# Side-chain swaps in a minibinder against an oxidoreductase

The starting design is an 84-residue minibinder that sits against a loop-rich surface of an SDR family oxidoreductase from Pseudomonadota.

Target: MRGILIIGAERGLGLGLAQALASEGWNVTGTARYGADTTALEKVARVAHVDVTRADQIEALRREIDRSFDVIFLVAGIFGPLHNSVVEATDAEFADIMLTNCFGPIRLAHRLLDRLKPHGTIAVMSSHRGSITLNTEPGLKLDLYRVSKAGLNMLARTLHADHPDLTVLSIHPGWAATTMGTLDGTVEAEISVEESVKGMVDVLKAHIGTGKNLYLDWRGRSLPW

Starting binder: GYVKVSKRKGRRLLRKFGITESSIDIFEEVLIEFAKENGGIVTDEAVYLRSSDDLIKVMQMAKAAMPPEDKEHFQKMFEELMRV

The predicted pose of the binder on its target:
Amino acid sequence: MRGILIIGAERGLGLGLAQALASEGWNVTGTARYGADTTALEKVARVAHVDVTRADQIEALRREIDRSFDVIFLVAGIFGPLHNSVVEATDAEFADIMLTNCFGPIRLAHRLLDRLKPHGTIAVMSSHRGSITLNTEPGLKLDLYRVSKAGLNMLARTLHADHPDLTVLSIHPGWAATTMGTLDGTVEAEISVEESVKGMVDVLKAHIGTGKNLYLDWRGRSLPW
Amino acid sequence: GYVKVSKRKGRRLLRKFGITESSIDIFEEVLIEFAKENGGIVTDEAVYLRSSDDLIKVMQMAKAAMPPEDKEHFQKMFEELMRV
Repeated sequence: MRGILIIGAERGLGLGLAQALASEGWNVTGTARYGADTTALEKVARVAHVDVTRADQIEALRREIDRSFDVIFLVAGIFGPLHNSVVEATDAEFADIMLTNCFGPIRLAHRLLDRLKPHGTIAVMSSHRGSITLNTEPGLKLDLYRVSKAGLNMLARTLHADHPDLTVLSIHPGWAATTMGTLDGTVEAEISVEESVKGMVDVLKAHIGTGKNLYLDWRGRSLPW
Repeated sequence: GYVKVSKRKGRRLLRKFGITESSIDIFEEVLIEFAKENGGIVTDEAVYLRSSDDLIKVMQMAKAAMPPEDKEHFQKMFEELMRV
């Protein structure tokens, strides 16, 4: 029976992943930030707590975990300020999105490597916006988000380079119908949470244990770095 | 497929965050004009955009056209809603 640790499982895609994998018989541990509603997560997973931006909480989580996992999946992320512009961004806005989307998730992965089984898998919730190759559209102000996801991709690649026995996956989930993706119901998202989750579960199952470092979308298609 | 934006839910959301009716009208006008010029569809109830990128552009353009107080409320709304 496979075990997974999902970082950021309290709602949205992380909760969807927890539910889908539990229904397939996986042993699921999911994290929430302190104070979050964990009612739904508790039904399908063991619950732990962490904010990826807090080094003290990462260490506390490491001490709380008393088992090894086949997969650690880092889901937490933010979009950043609406202007999302290197010209307009404050130092605080830049630091926040880089800490939340890039530095925090990857340092958590490093600190929990000894909770990962030999030949285990690290998956990170990336975005097609992290592709240096693809993101050439003029007039779309996504500077902070793009750089945060490109940085996440780069650090995932160096993690794999330093630990070549592991599988490391950067996964673009599509635009799913979460609260973020729907602006609290105002907008219909491009795909359902269920569609995104099913795709990502299929990606995990297709590549677990392969030792590869891949950048894929939710349909299993390769993305250029 | 298209990204559907509900006019009624959009206006309600913007009011919830204290944005003035004149700025809500600006947002709706920008949304409708963008859709007409960029391959979208406008109905009485909703505006359909080609992609989420178009929605982001509309939000950025609309905010830029608002008076300062409404810009701040719009920014705060966006930050609260765009957390994972």

The binder's first strand forms backbone hydrogen bonds with target Thr186 and Glu188. Helices 3 and 4 cover hydrophobic target residues, including Phe79, Leu82, Trp175 and Leu183, and the tail reaches target Arg11. All structures and outcomes here are computed predictions, not laboratory measurements.

## Trial 1

Binder Asp53 goes to Val, Ile56 to Leu and Met82 to Glu. Asp53 forms a salt bridge with target Arg129, while Ile56 and Met82 touch target Phe79.

Predicted binding is about the same, so the starting design remains the baseline. Val53 gives up the bridge, Leu56 keeps its neighbors, and Glu82 hydrogen-bonds to the backbone of target Phe79. These effects may offset each other.

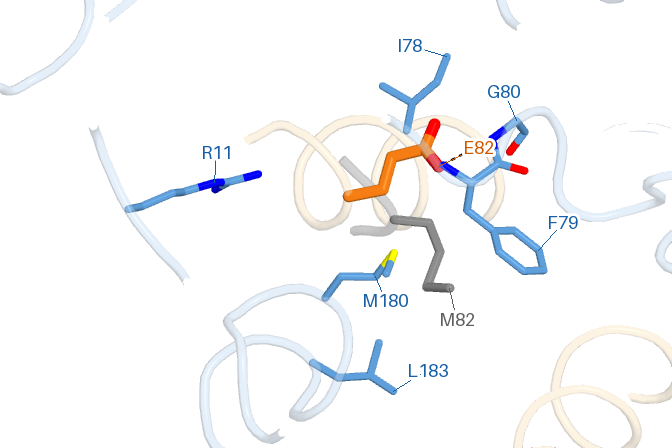
Met82 to Glu near target Ile78, Phe79 and Met180, with the old side chain gray, the new one orange and target residues blue. Each close-up shows one of several predicted models, with close polar atoms joined by dashes; the description keeps to bonds found in a majority of the models.

## Trial 2

Binder Gly10, which grazes target Thr186, becomes Pro. Phe78, lying against target Phe79, Pro81 and Leu82, becomes Val.

The calculation shows no clear preference, and the baseline stays. Pro10 rests on target Thr186, perhaps compensating for the smaller Val78, which reaches only target Leu82.

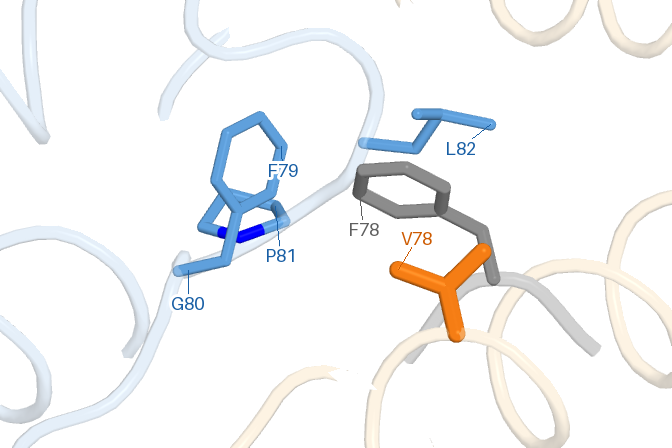
Phe78 to Val beside target Phe79, Pro81 and Leu82.

## Trial 3

Binder Leu81, in helix 4 against target Leu183, changes to Ile.

Predicted affinity holds level, and the swap is not kept. Ile touches the same residue, as seems reasonable for an equally large hydrophobic side chain.

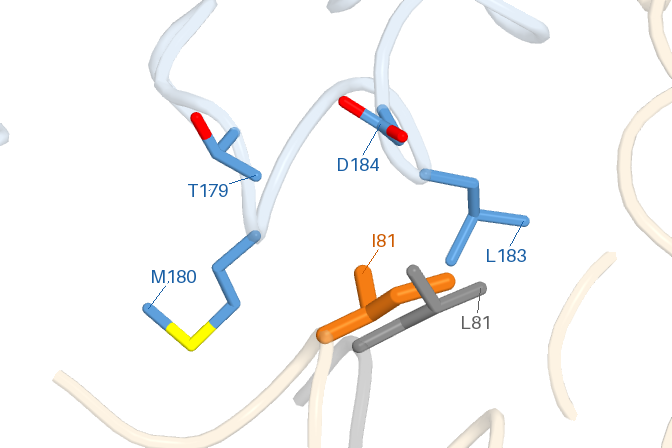
Leu81 to Ile near target Leu183.

## Trial 4

Binder Glu79 and Val84 both become Gln. Glu79 has no steady partner, while terminal Val84 pairs its backbone with target Gly77 and touches target Met180.

The result is a predicted gain and a new baseline. The backbone of Gln84 bonds to target Arg11 instead, and binder Ser52 gains a hydrogen bond to target Glu190. Gln79 still lacks a partner. The binder may be settling into a better position, but neither swap is tested alone.

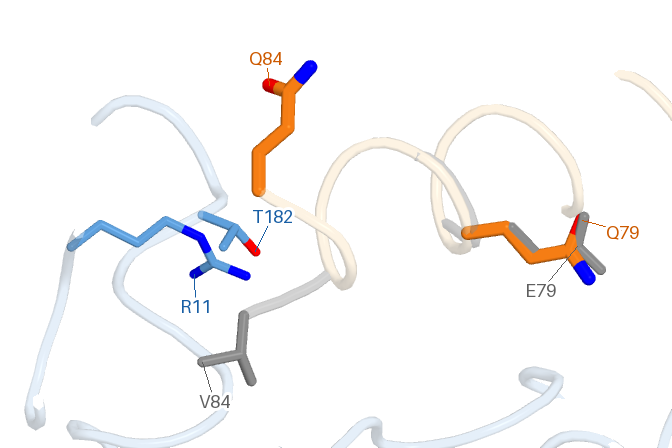
Val84 to Gln and Glu79 to Gln near target Arg11 and Thr182, with the old binder laid onto the new pose.

## Trial 5

The binder swaps are Ser6 to Asn, Met59 to Phe and Gln75 to Lys. Ser6 pairs with the backbone of target Thr186. Met59 touches target Leu82, whose backbone hydrogen-bonds to Gln75.

The modelled interface deteriorates, so the baseline stands. Asn6 and Phe59 keep their partners, but Lys75 loses its hydrogen bond, one possible cause.

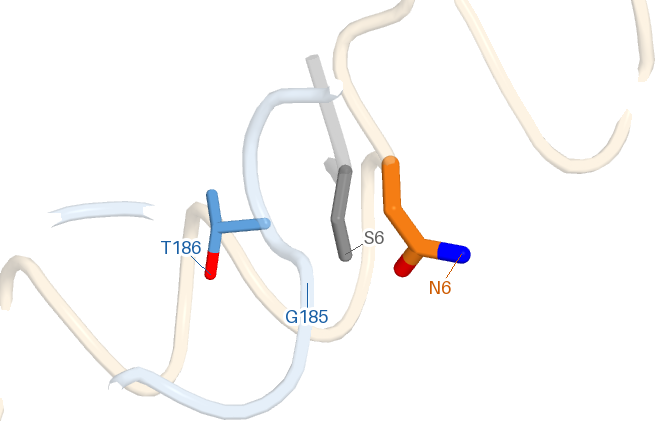
Ser6 to Asn beside target Gly185 and Thr186.

## Trial 6

Binder Lys4, salt-bridged to target Glu188, becomes Tyr, and Leu81, against target Leu183, becomes Gln.

Predicted binding is weaker, and both swaps are dropped. Tyr4 keeps the backbone pairing but not the bridge. Gln81 bonds to the backbone of target Asp184, yet puts a polar group beside target Leu183. Either change could be costly.

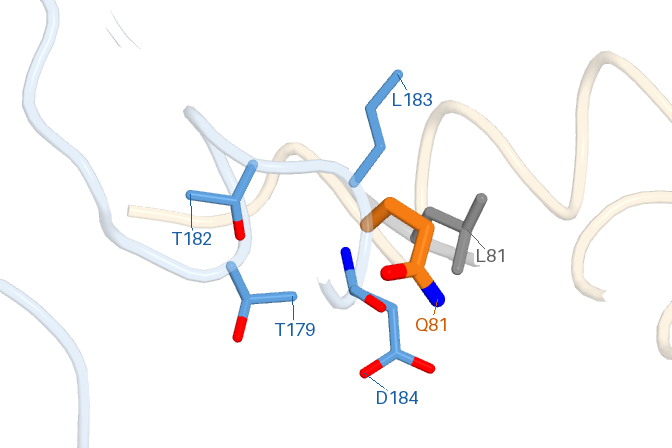
Leu81 to Gln near target Leu183 and Asp184.

## Trial 7

Binder Glu69, in helix 4 with no steady target contact, changes to Lys.

The prediction is essentially unchanged, and the baseline stays. Lys69 also finds no partner, probably explaining why the charge reversal matters little.

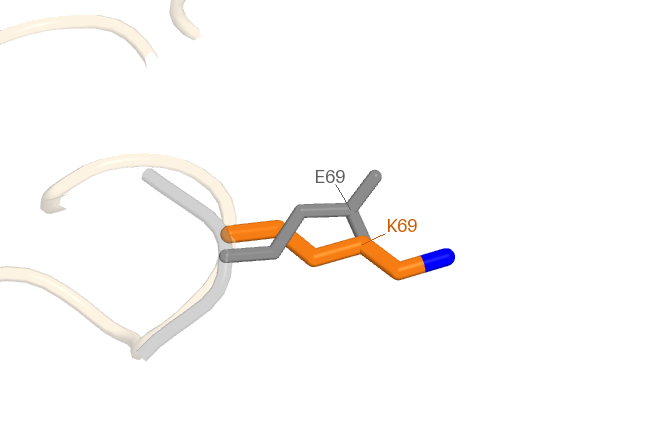
Glu69 to Lys, with no target residue close enough to draw.

## Trial 8

Binder Ser52 changes to Asp. This helix 3 serine touches target Trp175 and hydrogen-bonds to target Glu190.

Predicted affinity falls, so Ser stays. Asp52 keeps the tryptophan contact but loses the hydrogen bonding. Repulsion between its carboxylate and that of target Glu190 is the likely reason.

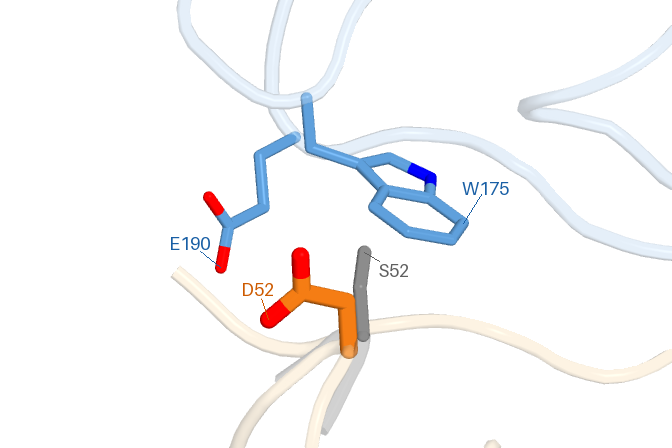
Ser52 to Asp beside target Trp175 and Glu190.

## Trial 9

Binder Leu13 goes to Gln, Lys63 to Tyr and Gln75 to Asp. Leu13, in helix 1, only brushes target Leu183 and Thr186, while the others contact target Leu82.

The modelled interface improves, and this becomes the baseline. Tyr63 and Asp75 keep the contacts with target Leu82. Binder Gln13 and Met77 now meet target Leu183, and binder Gln79 bonds to the backbone of target Gly80. A closer fit to both loops may explain the gain, which belongs to the swaps as a set.

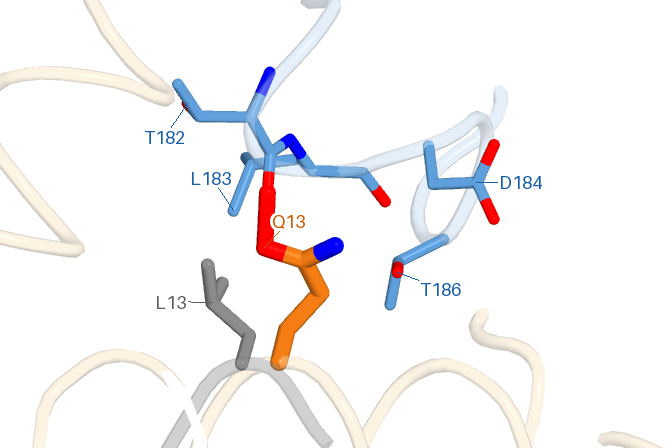
Leu13 to Gln near target Leu183 and Thr186.

## Trial 10

Binder Gly10 and Asp53 both become Glu. Gly10 skims target Thr186, and Asp53 bridges to target Arg129 while lying near the like-charged target Glu137.

There is no clear predicted gain or loss, and neither swap is kept. Glu10 stays marginal. Glu53 retains the bridge and adds hydrogen bonds to target His128 and Trp175, but binder Lys4 loses its own bridge, possibly cancelling any benefit.

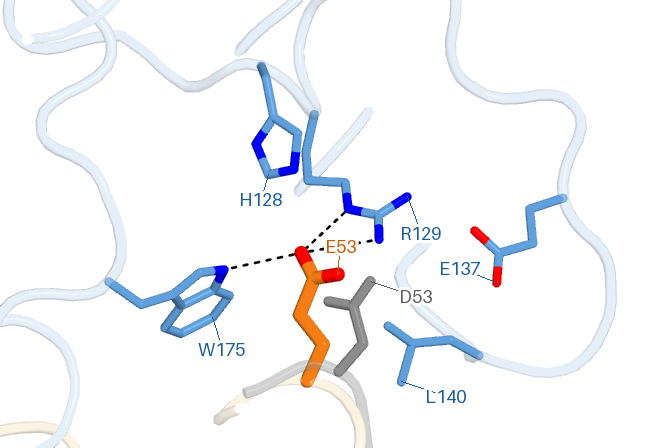
Asp53 to Glu among target His128, Arg129, Glu137 and Trp175.

## Trial 11

Binder Met77, in helix 4 against target Leu183, changes to Phe.

Predicted affinity rises, and Phe77 joins the baseline. The ring keeps that contact, and binder Phe17 and Glu80 now touch the same leucine. The larger, stiffer side chain probably helps complete a pocket around it.

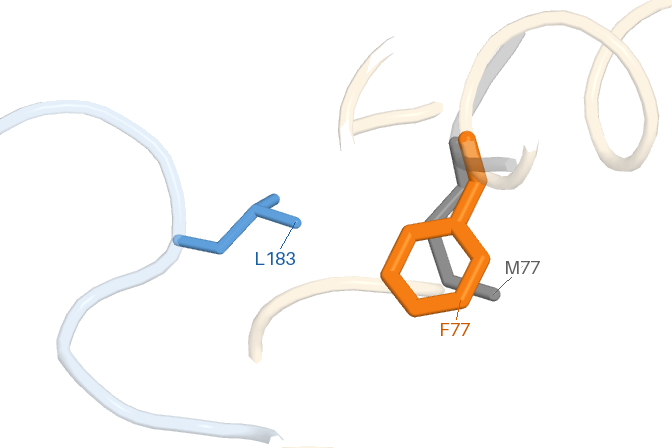
Met77 to Phe beside target Leu183.

## Trial 12

Binder Gly1 goes to His, Val5 to Thr and Phe78 to Trp. Gly1 grazes target Glu190, Val5 rests on target Val187, and Phe78 covers target Phe79 and Leu82.

The combination is disfavored by the calculation and dropped. His1 engages target Glu190 and Trp78 keeps its partners, but binder Thr5 and Leu55 loosen from target Val187. Poorer hydrophobic cover there may be responsible.

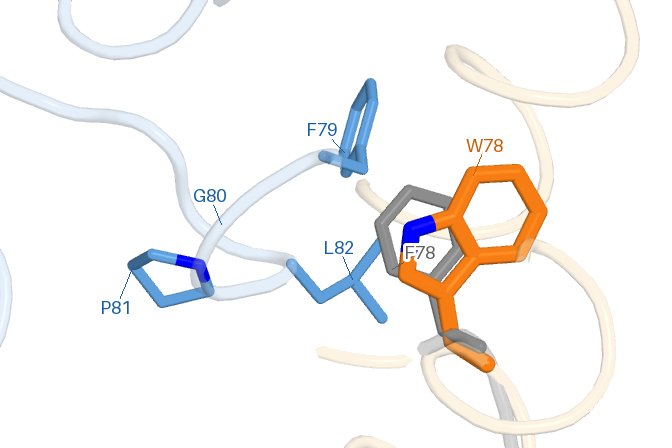
Phe78 to Trp near target Phe79 and Leu82.

## Trial 13

Binder Gln13 returns to Leu, while Ser52 and Gln84 become Arg. Gln13 touches target Leu183, and Ser52 bonds to target Glu190. Gln84 by now lies against target Leu13 and Trp175, bonding to the backbone of target Gly174.

A predicted loss leaves the baseline in place. Binder Leu13 keeps its contact, Arg52 retains only its backbone bond to target Glu190, and Arg84 bonds to target Tyr145 instead of Gly174. Binder Lys4 and Arg12 lose salt bridges. The long arginines may disturb the fit, though neither is isolated.

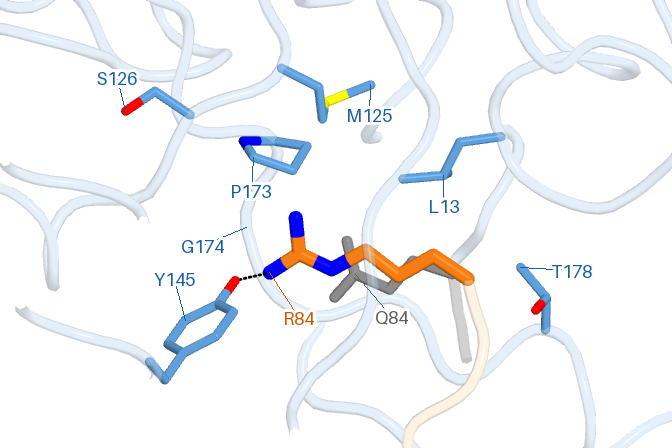
Gln84 to Arg among target Leu13, Tyr145, Pro173 and Gly174.

## Trial 14

Binder Ser52 goes to Asp, Glu80 to Lys and Gln84 to Val. The old residues hydrogen-bond to target Glu190, Thr182 and Gly174, respectively.

Predicted binding weakens, and the baseline holds. Those bonds all disappear, and the backbone of Val84 turns to target Arg11. Asp52 was unfavorable alone in trial 8, so the other swaps' share is uncertain.

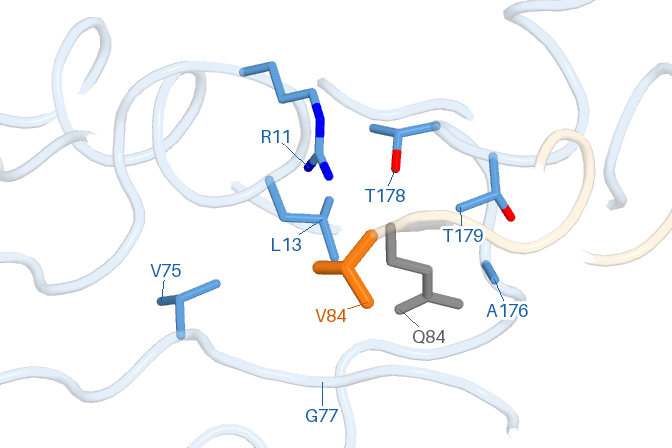
Gln84 to Val near target Arg11, Leu13 and Gly77.

## Trial 15

Binder Leu55, against target Trp175 and Val187, becomes Asp. Leu81, against target Leu183 and Val187, becomes Ile.

Predicted affinity falls sharply, and both swaps are discarded. Asp55 scarcely reaches target Val187, while Ile81 touches target Thr182 and Leu183. Since Ile81 was neutral on an earlier baseline, the likelier cause is the charge that Asp55 brings into a hydrophobic patch.

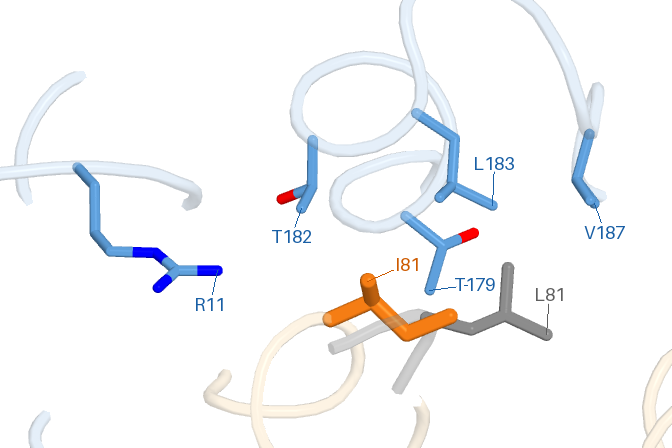
Leu81 to Ile near target Thr182, Leu183 and Val187.

## Trial 16

Binder Ile56, nestled among target Phe79, Leu140 and Leu142, changes to Phe.

The calculation disfavors the swap, so Ile stays. The ring touches target Phe79 and Trp175 but leaves both leucines, suggesting that it fits this hollow less well than an aliphatic side chain.

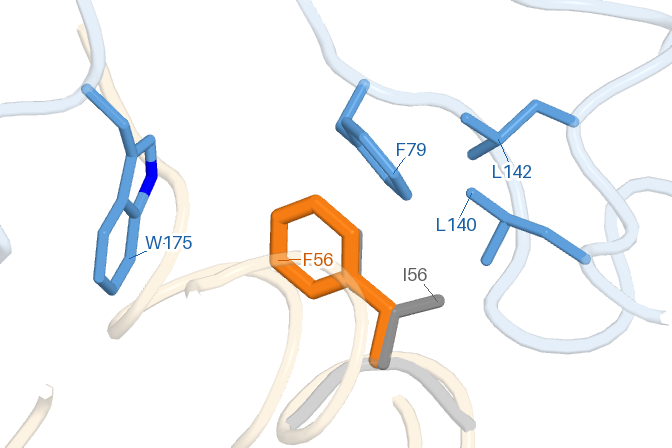
Ile56 to Phe among target Phe79, Leu140, Leu142 and Trp175.

## What this target wants

The best design is the baseline from trial 11, with predicted binding far stronger than at the start. It carries Leu13 to Gln, Lys63 to Tyr, Gln75 to Asp, Met77 to Phe, Glu79 to Gln and Val84 to Gln.

Final binder: GYVKVSKRKGRRQLRKFGITESSIDIFEEVLIEFAKENGGIVTDEAVYLRSSDDLIKVMQMAYAAMPPEDKEHFDKFFQELMRQ

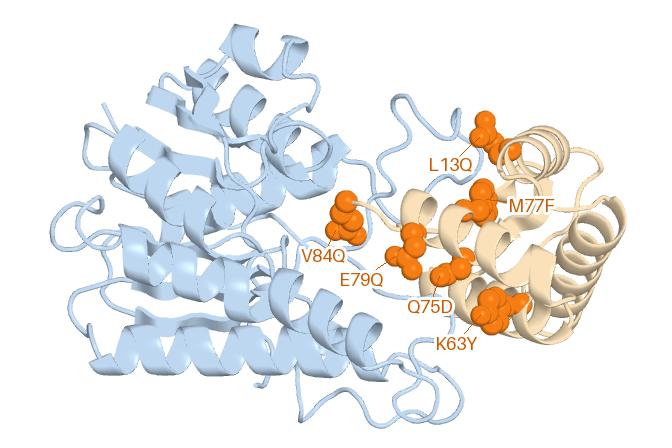
The final complex, with the target pale blue, the binder pale orange and side chains that differ from the start as orange spheres.

The predictions favor hydrophobic cover for the target's loops. Binder Phe77, the only swap to give a gain alone, joins Phe17 and Leu81 around target Leu183. Binder Val5 and Leu55 cover target Val187, and aliphatic Ile56 fits beside target Phe79. Binder Met59, Tyr63, Phe74 and Phe78 surround target Leu82.

Around these patches, the favored design makes polar contacts: backbone pairing through binder positions 4 and 6, a small hydroxyl side chain at 52 for target Glu190, and an acid at 53 for target Arg129. Binder Gln60, Asp75, Gln79 and Gln84 hydrogen-bond to the target's backbone.

The predictions argue against an acid at binder position 52 and a bulky ring at 56. Less directly, because the swaps came in groups, they also argue against replacing Gln84 and against polar residues at 5, 81 and especially 55.